Engineer: What is the target?

Analyst: It is an FCP1 homology domain-containing protein from an Opitutae bacterium, possibly just one domain of it. The binder is a helical minibinder of 78 residues.

Engineer: The target sequence is: MGKLVTFDFDDTLTLPIKDAEGFWVSGGSVPNEKTIATMKEISARGHEIAIVTSRICTEGSKSRINMFVMEHELPVERDTMFTNKEWKADVLEEMGSVLHFDDDKEELERIEAKGISVVEVPHPPGPRR

The starting binder is: MSRRDRRSLRALRTLFEILADPPSEEETEESAERASAIFEMMIDLYGPPKDPELARAREEVRREFREILRRLLARSRR

Here is the predicted structure of the unmutated complex.
């Protein structure tokens, strides 16, 4: 019997694209290979994976995330959960998540207060100057 | 230990349980190496411990994880 492990999308499963000088290139991202590898190993051991994002649930965001899931063969079986700019902690508690990956320190504090273990994914550098 | 340090240990403990559960009847050296690599990568995300108590606790978790993987491998070889 598996457990539920959850992942944020932006800046957790993705990383910003950087130019040769180390600055963000607007409008794109690359896969976060370390986080994706972790997700795949957790799934290979029989646990369920879900993506939980604070994005507003638009057709564009659904399409973006679904295409990413397909392109990188992410082992997710549930549809992405969108909190529409609300905090994730109550949703994660209701879902039964036991471990959550996210880059947002304020989210992590709230989630941990519910008794859910959290992994802080390194925060990407700020936008180009 | 700080609150952040305790948080990191709980995360590593949870990850340990997730990676060691359920036991696979077909735990191979390759699957054990993948699990160990993921576990070490998570430790590296938290960086080197500055608190000696954290350093000791982290080493204890690491040792326990490696022991479980060895037991799973030995069971699969029988």
């Amino acid at each position: 019997m598996g457990k539920l492990v959850t992942f944020d999308f932006d800046d957790t499963l993705t990383l910003p694209i950087k130019d040769a000088e180390g600055f963000w290139v607007s409008g794109g991202s690359v896969p976060n290979e370390k986080t994706i590898a972790t997700m795949k190993e957790i799934s290979a051991r029989g646990h369920e994976i879900a993506i939980v994002t604070s994005r507003i649930c638009t057709e564009g965001s659904k399409s973006r995330i679904n295409m990413f899931v397909m392109e990188h063969e992410l082992p997710v079986e549930r549809d992405t959960m969108f909190t529409n700019k609300e905090w994730k902690a109550d949703v994660l508690e209701e879902m039964g998540s036991v471990l959550h990956f996210d880059d947002d320190k304020e989210e992590l504090e709230r989630i941990e207060a519910k008794g859910i273990s959290v992994v802080e994914v390194p925060h990407p550098p700020g936008p180009r100057r | 230990m700080s609150r952040r340090d305790r948080r990191s240990l709980r995360a590593l403990r949870t990850l340990f349980e997730i990676l060691a559960d359920p036991p696979s009847e077909e735990e191979t050296e390759e699957s054990a190496e993948r699990a160990s690599a993921i576990f070490e990568m998570m430790i590296d995300l938290y960086g080197p411990p500055k608190d000696p108590e954290l350093a000791r606790a982290r080493e204890e978790v690491r040792r326990e994880f490696r022991e479980i993987l060895r037991r799973l491998l030995a069971r699969s070889r029988r």

Where do they meet?

Analyst: The target's site includes a helix running from Lys34 to Arg45, the loop holding His47, and strand residues such as Leu99, Phe101 and Val119. Its Glu109, Glu112 and Glu120 form an acidic flank. The binder covers the site with its first two helices and the loop between them. Every structure and outcome here is computed, and none is measured.

Engineer: Each mutant is built on the best design so far, the template, and compared with it. What does Arg34Leu do in the binder's second helix?

Analyst: It is predicted to bind more weakly, so the template stays. Arg34 forms a salt bridge with target Glu41. Leucine lies against that glutamate but cannot pair with its charge, which probably explains the loss.

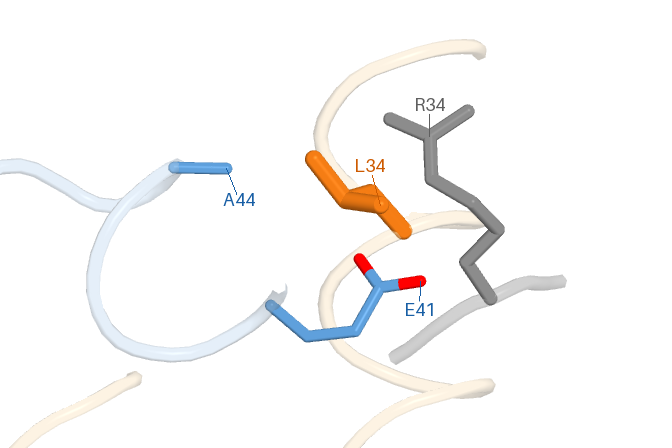
Arg34Leu beside target Glu41 and Ala44, with the old side chain gray, the new one orange and target residues blue. Only one of the repeated predictions is pictured each time, with dashes for its possible hydrogen bonds; the text follows the consensus of the predictions, so the two can differ.

Engineer: And Leu45Phe, further along that helix?

Analyst: Computed binding hardly moves, and the edit is not kept. Leu45 rests on target Pro122, while phenylalanine also reaches target Lys34 and Val119. Elsewhere, binder Pro23 meets target Arg45 and binder Asp21 loses its salt bridge to target Lys3. The ring seems to fit without adding anything overall.

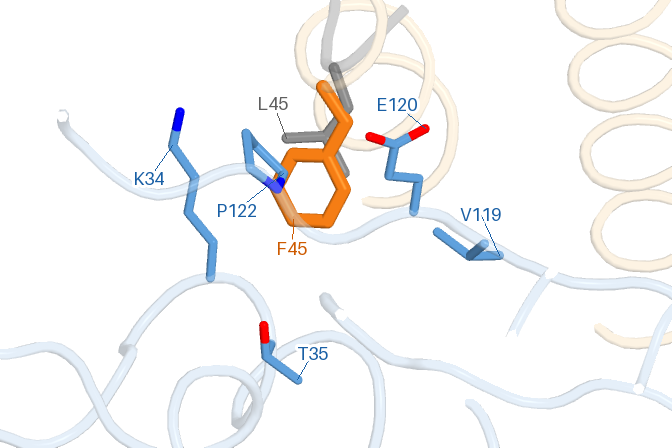
Leu45Phe with target Lys34, Val119 and Pro122.

Engineer: What about Ser31Tyr, in the same helix?

Analyst: That mutant is far less likely to bind, by the model, and is dropped. Ser31 has a backbone-mediated hydrogen bond with target Arg45. With tyrosine, the binder cannot be placed reliably, so there are no new contacts to trust. A bulky ring may not fit so close to the target helix.

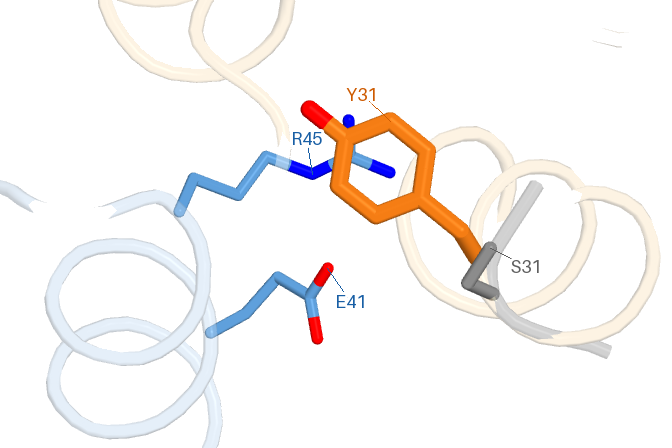
Ser31Tyr laid onto the template's pose, near target Glu41 and Arg45.

Engineer: How does Arg7Met fare in the first helix?

Analyst: It is predicted to bind more tightly and becomes the template. Arg7 lies against target Glu112 and Val118 and forms a salt bridge with the glutamate. Methionine keeps only the packing on Glu112, and the bridge from binder Asp21 to target Lys3 also goes. These losses don't explain a gain. Perhaps a flexible, neutral chain is enough here because binder Arg10 already pairs with target Glu112.

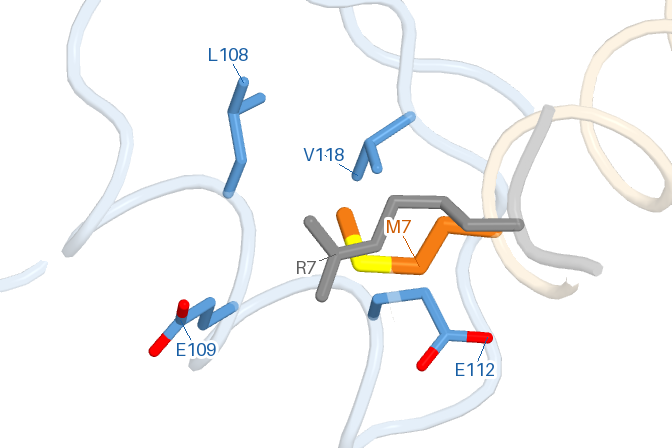
Arg7Met among target Leu108, Glu109, Glu112 and Val118.

Engineer: What happens with Glu27Trp, in the binder's loop?

Analyst: Computed binding goes down sharply, so Glu27 stays. Its salt bridge with target Arg45 gives way to simple contact with the tryptophan ring. Binder Arg34 now sits near that like-charged arginine, and binder Asp21 loses hydrogen bonds to target Arg45 and His47. The acid probably helps balance a positively charged corner of the interface.

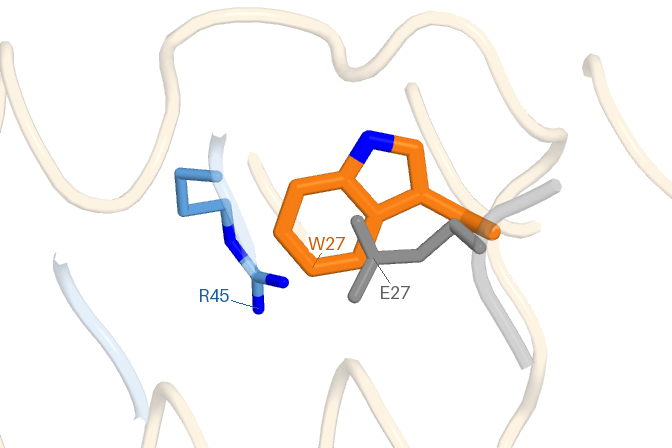
Glu27Trp next to target Arg45.

Engineer: And Arg10Leu + Leu19Phe, both in the first helix?

Analyst: The pair is predicted to bind much worse and is discarded. Arg10 has a salt bridge to target Glu112 and a hydrogen bond to the backbone of target Gly115, whereas leucine only grazes target Ser117. Phe19 keeps the leucine's backbone hydrogen bond with target Arg45 and presses on target Glu41, Ile42 and Arg45, while binder Asp21 loses its hold on target Arg45 and His47. The lost charge pair, crowding by the ring, or both could be responsible.

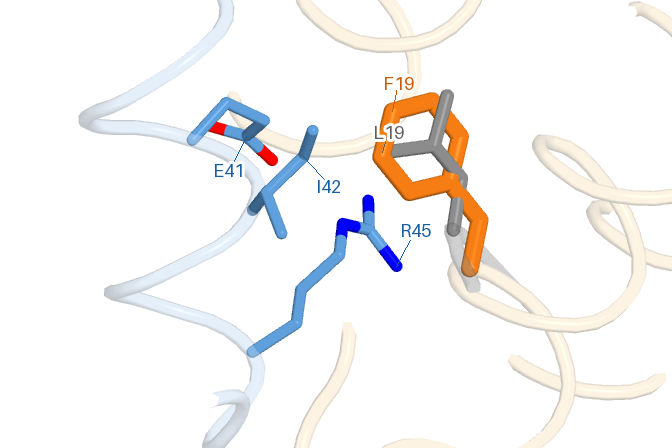
Leu19Phe against target Glu41, Ile42 and Arg45.

Engineer: What does Tyr46Met do in the second helix?

Analyst: It is predicted to bind about as well, so the template is unchanged. Tyr46 hydrogen-bonds to the backbone of target Val118, and methionine makes no lasting contact. That bond apparently contributes little.

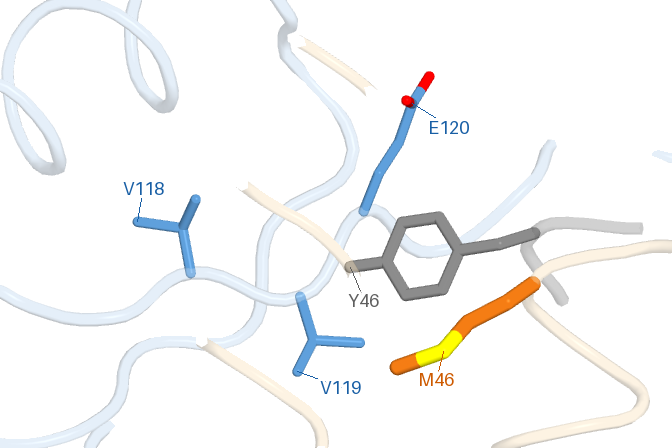
Tyr46Met near target Val118, Val119 and Glu120.

Engineer: And Arg4Val, near the start of the first helix?

Analyst: This edit is predicted to diminish binding and is left out. Arg4 forms a salt bridge with target Glu120, while valine has no consistent contact with the target. The cost could come from its short reach, or from its branched shape, which suits helices poorly, as well as from the missing charge.

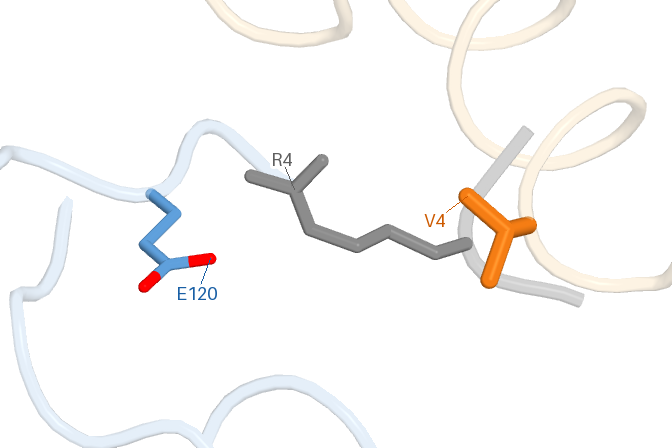
Arg4Val with target Glu120.

Engineer: How about Ile18Val + Arg34Gln, one in each of those helices?

Analyst: Together they are predicted to bind more weakly, and neither is kept. Ile18 sits against target Ile42, His47 and Leu99, and the shorter valine no longer reaches Leu99. Gln34 touches target Glu41 without the salt bridge. Binder Arg10 and Ser31 gain hydrogen bonds, while binder Met41 leaves target Lys34. The result echoes Arg34Leu, so the lost bridge is a plausible cause, but valine's share is unknown.

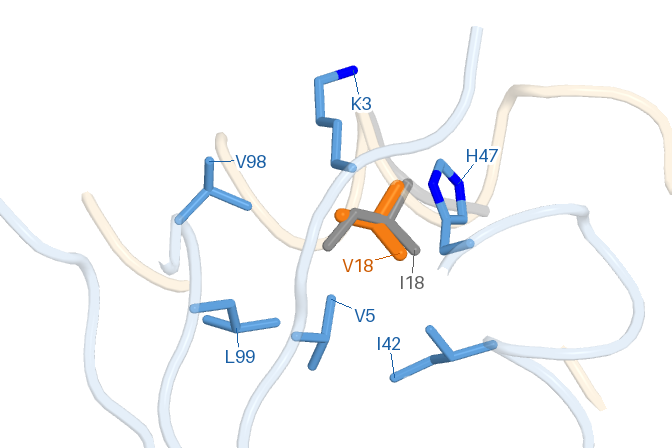
Ile18Val among target Ile42, His47 and Leu99.

Engineer: What about Arg10His + Leu19Phe?

Analyst: Computed binding falls steeply, and the template stays. Histidine trades Arg10's links to target Glu112 and Gly115 for a backbone-mediated hydrogen bond with target Ser117. Phe19 adds packing on target Glu41 and Arg45, and binder Asp21 again loses its hydrogen bonds. Both Phe19 mutants also remove Arg10, so the two effects cannot be separated.

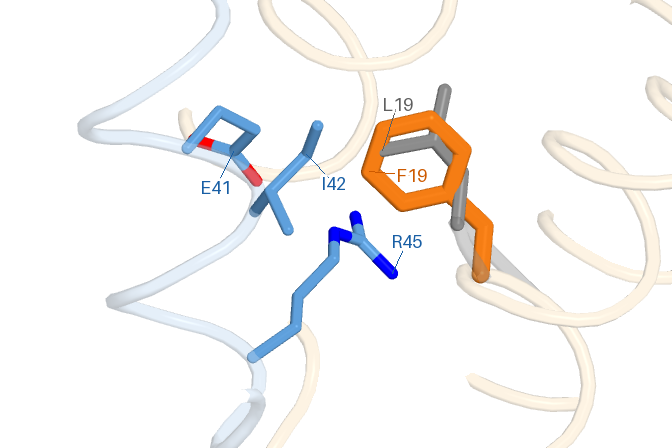
Leu19Phe, from the Arg10His + Leu19Phe mutant, beside target Glu41, Ile42 and Arg45.

Engineer: And Asp21Asn, in the loop?

Analyst: Predicted binding is essentially unchanged, so it is not adopted. Like aspartate, asparagine touches target His47 and bonds with target Arg45. It swaps the hydrogen bond to His47 for another to the Arg45 backbone, and binder Arg10 gains bonds to target Glu112 and Ser117. A negative charge seems unnecessary at this position.

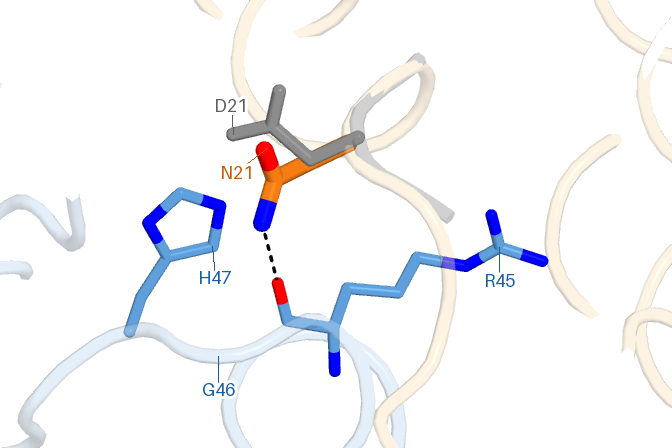
Asp21Asn with target Arg45, Gly46 and His47.

Engineer: What does Leu19Trp do on its own?

Analyst: It is predicted to bind worse, so Leu19 remains. Tryptophan keeps the backbone bond and adds contact with target Glu41, Ile42 and Arg45. Although a few contacts appear elsewhere, binder Ile18 comes away from target Ile42 and Leu99, and binder Asp21 loses its bond with target Arg45. A large ring here probably displaces its neighbours, which would fit the Phe19 mutants too.

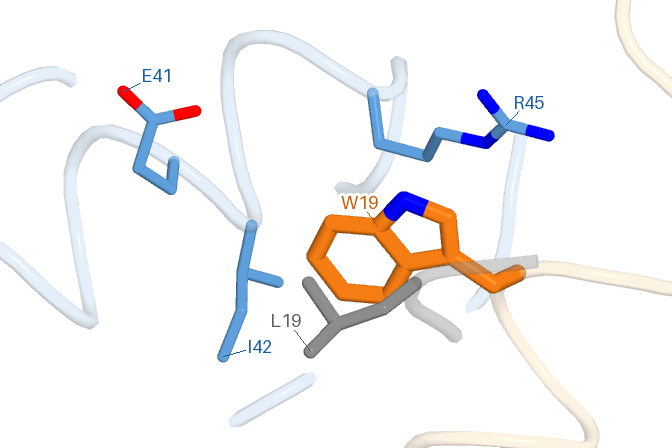
Leu19Trp against target Glu41, Ile42 and Arg45.

Engineer: And Met42Trp, in the second helix?

Analyst: It is predicted to boost binding, and this mutant becomes the template. Met42 rests on target Phe101 and Val119. Tryptophan keeps both, extends to target Thr38 and Val121, and hydrogen-bonds to Thr38. Binder Ala11, Leu19 and Ile38 also gain packing. This largely hydrophobic patch appears to have room for a broad ring, with a polar partner for the ring's NH.

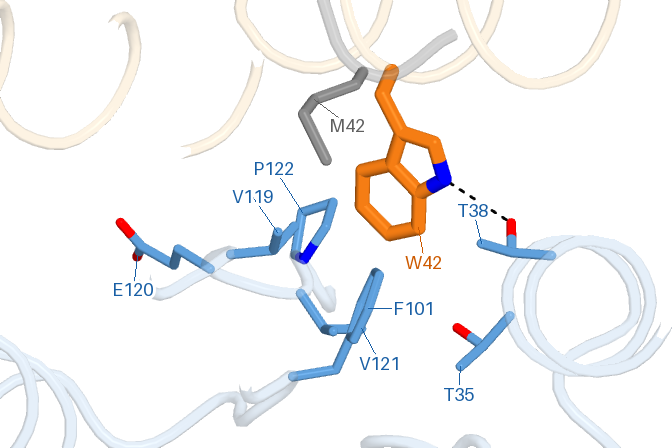
Met42Trp among target Thr38, Phe101, Val119 and Val121.

Engineer: How does Ser31Glu fare?

Analyst: The mutant is less likely to bind, by the model, so serine stays. Glutamate keeps the same backbone-mediated hydrogen bond with target Arg45 and forms no salt bridge with it. The contacts don't account for the decline.

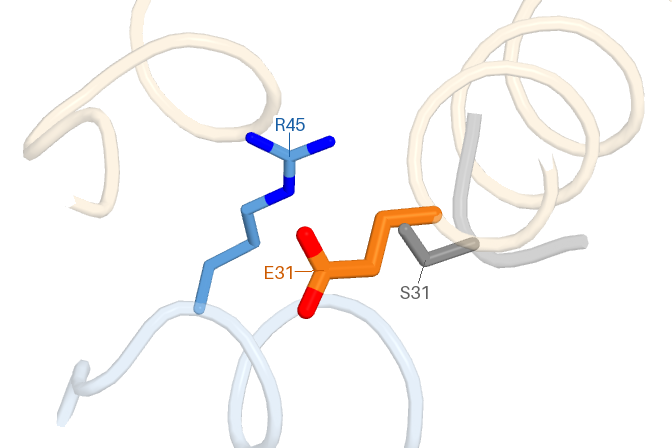
Ser31Glu next to target Arg45.

Engineer: What about Ile18Leu + Pro22Ser, in the first helix and the loop?

Analyst: Computed binding goes up, and both edits enter the template. In the outgoing template, Ile18 touches target Ile42 and His47. Leucine keeps the packing and backbone bond at His47 and reaches target Lys3, Val5 and Leu99, while binder Leu15 takes over contact with target Ile42. Binder Trp42 loses target Val121. Position 22 only brushes target Arg45 as either residue. Leucine's different branching may fill this hollow better, though no mutant separates it from the loop edit.

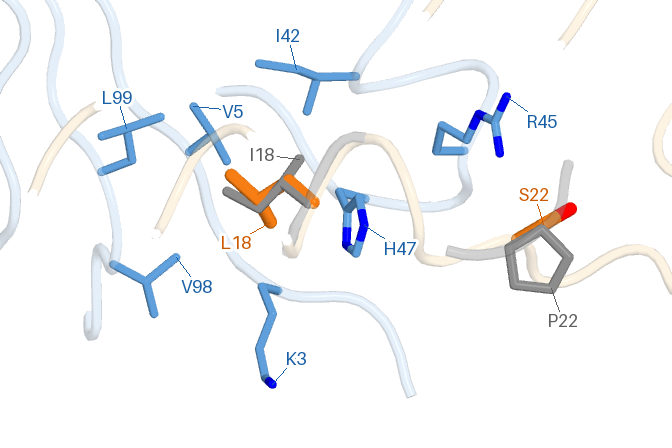
Ile18Leu + Pro22Ser with target Lys3, Val5, Ile42, Arg45, His47 and Leu99.

Engineer: And Ser31Glu on this template?

Analyst: Here it is predicted to bind about equally well, and it is not kept. Either residue makes the same backbone-mediated bond with target Arg45. The earlier penalty may depend on the surrounding sequence, but glutamate helps in neither setting.

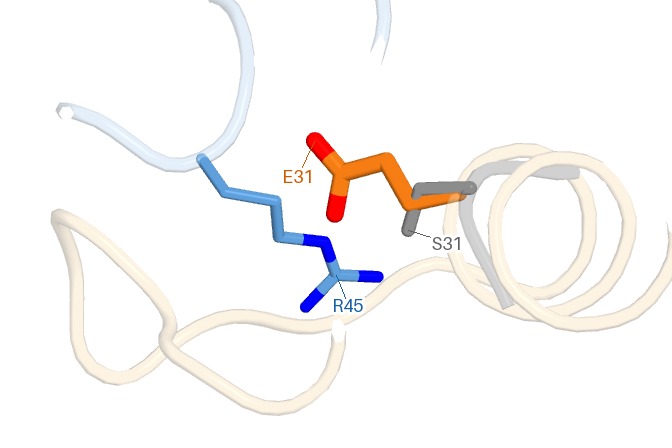
Ser31Glu on the template carrying Leu18 and Ser22, beside target Arg45.

Engineer: What does Asp21Ser + Ser31Glu do?

Analyst: Computed binding stays level, and so the template stands. Asp21 now simply rests against target His47, whereas serine hydrogen-bonds with both His47 and target Arg45. Glu31 keeps the usual backbone bond. The added bonds bring no evident benefit, perhaps because water competes for them at the edge of the interface.

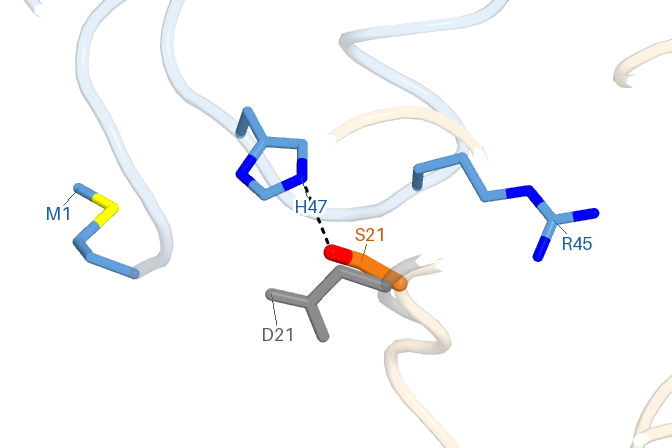
Asp21Ser, from the Asp21Ser + Ser31Glu mutant, near target Met1, Arg45 and His47.

Engineer: And Asp21Ser + Arg66Ala, which includes the third helix?

Analyst: The pair is predicted to bind much as the template does, and is not carried forward. Ser21 again replaces packing on target His47 with hydrogen bonds to it and to target Arg45. Binder position 66 has no stable contact with the target as either arginine or alanine, so little effect is expected there.

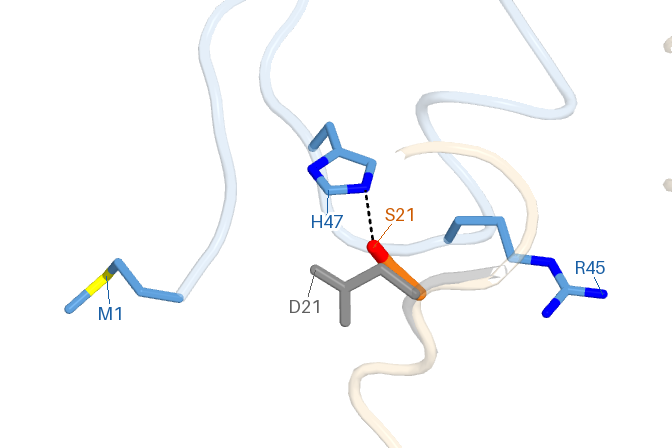
Asp21Ser, from the Asp21Ser + Arg66Ala mutant, near target Met1, Arg45 and His47.

Engineer: What about Arg4Met?

Analyst: Predicted binding is about the same, and Arg4 stays. Methionine gives up the salt bridge with target Glu120 and only skims that residue and target Glu109. The bridge therefore looks dispensable. Length or helix preference may explain why methionine is tolerated and valine is not, although the two are made on different templates.

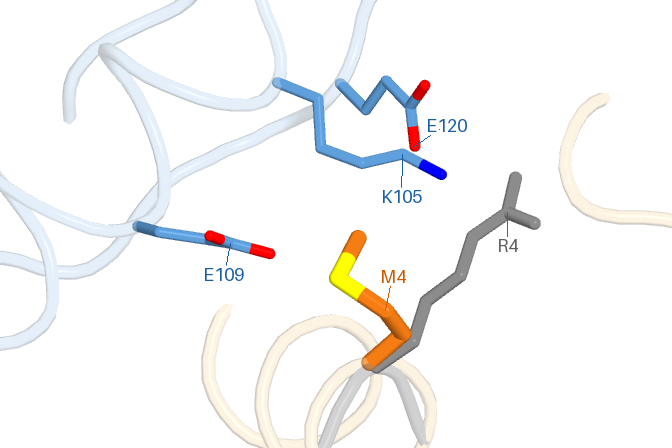
Arg4Met near target Lys105, Glu109 and Glu120.

Engineer: Which design is best overall?

Analyst: It carries Arg7Met + Ile18Leu + Pro22Ser + Met42Trp. It is predicted to bind far better than the starting binder, with a confidently modelled interface.

Its sequence is: MSRRDRMSLRALRTLFELLADSPSEEETEESAERASAIFEMWIDLYGPPKDPELARAREEVRREFREILRRLLARSRR

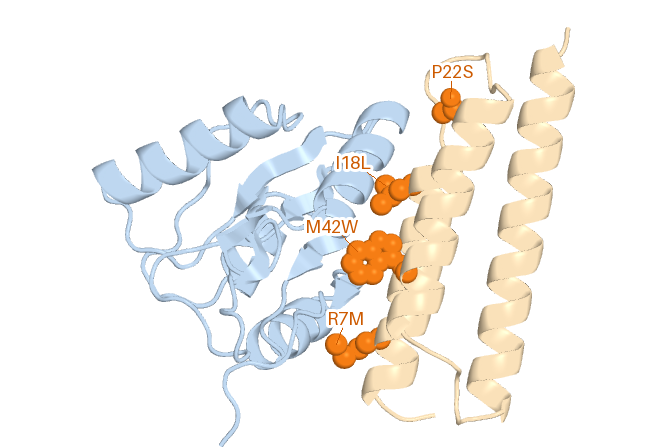
The whole final complex, with the target pale blue, the binder pale orange and the side chains that differ from the start as orange spheres.

Engineer: What does this target want from a binder?

Analyst: The predictions favor a hydrophobic centre with selected charge pairs around it. Binder position 42 suits tryptophan, covering target Phe101 and Val119 and bonding to target Thr38. Leucine at binder position 18, seen only together with Ser22, fills the space by target Val5, His47 and Leu99. Binder Thr14, Leu15 and Ile38 add to that packing, though none is varied. Binder position 7 does better with methionine than arginine, lying against target Leu108 and Glu112.

Around the edge, the predictions favor binder Glu27 paired with target Arg45, and binder Arg34 with target Glu41. Binder Arg10, paired with target Glu112, is prudent to keep, although it is never changed alone. Binder position 4 accepts a long side chain, charged or not, position 21 accepts several small polar ones, and positions 45 and 46 show some latitude.

The changes to avoid are valine at binder position 4, loss of the charge at 27 or 34, and large rings at 19 or 31, where leucine and serine are the safer choices. An aromatic ring is predicted to help on the target's hydrophobic strand patch, but to hurt beside its Glu41 and Arg45, even when it adds contacts.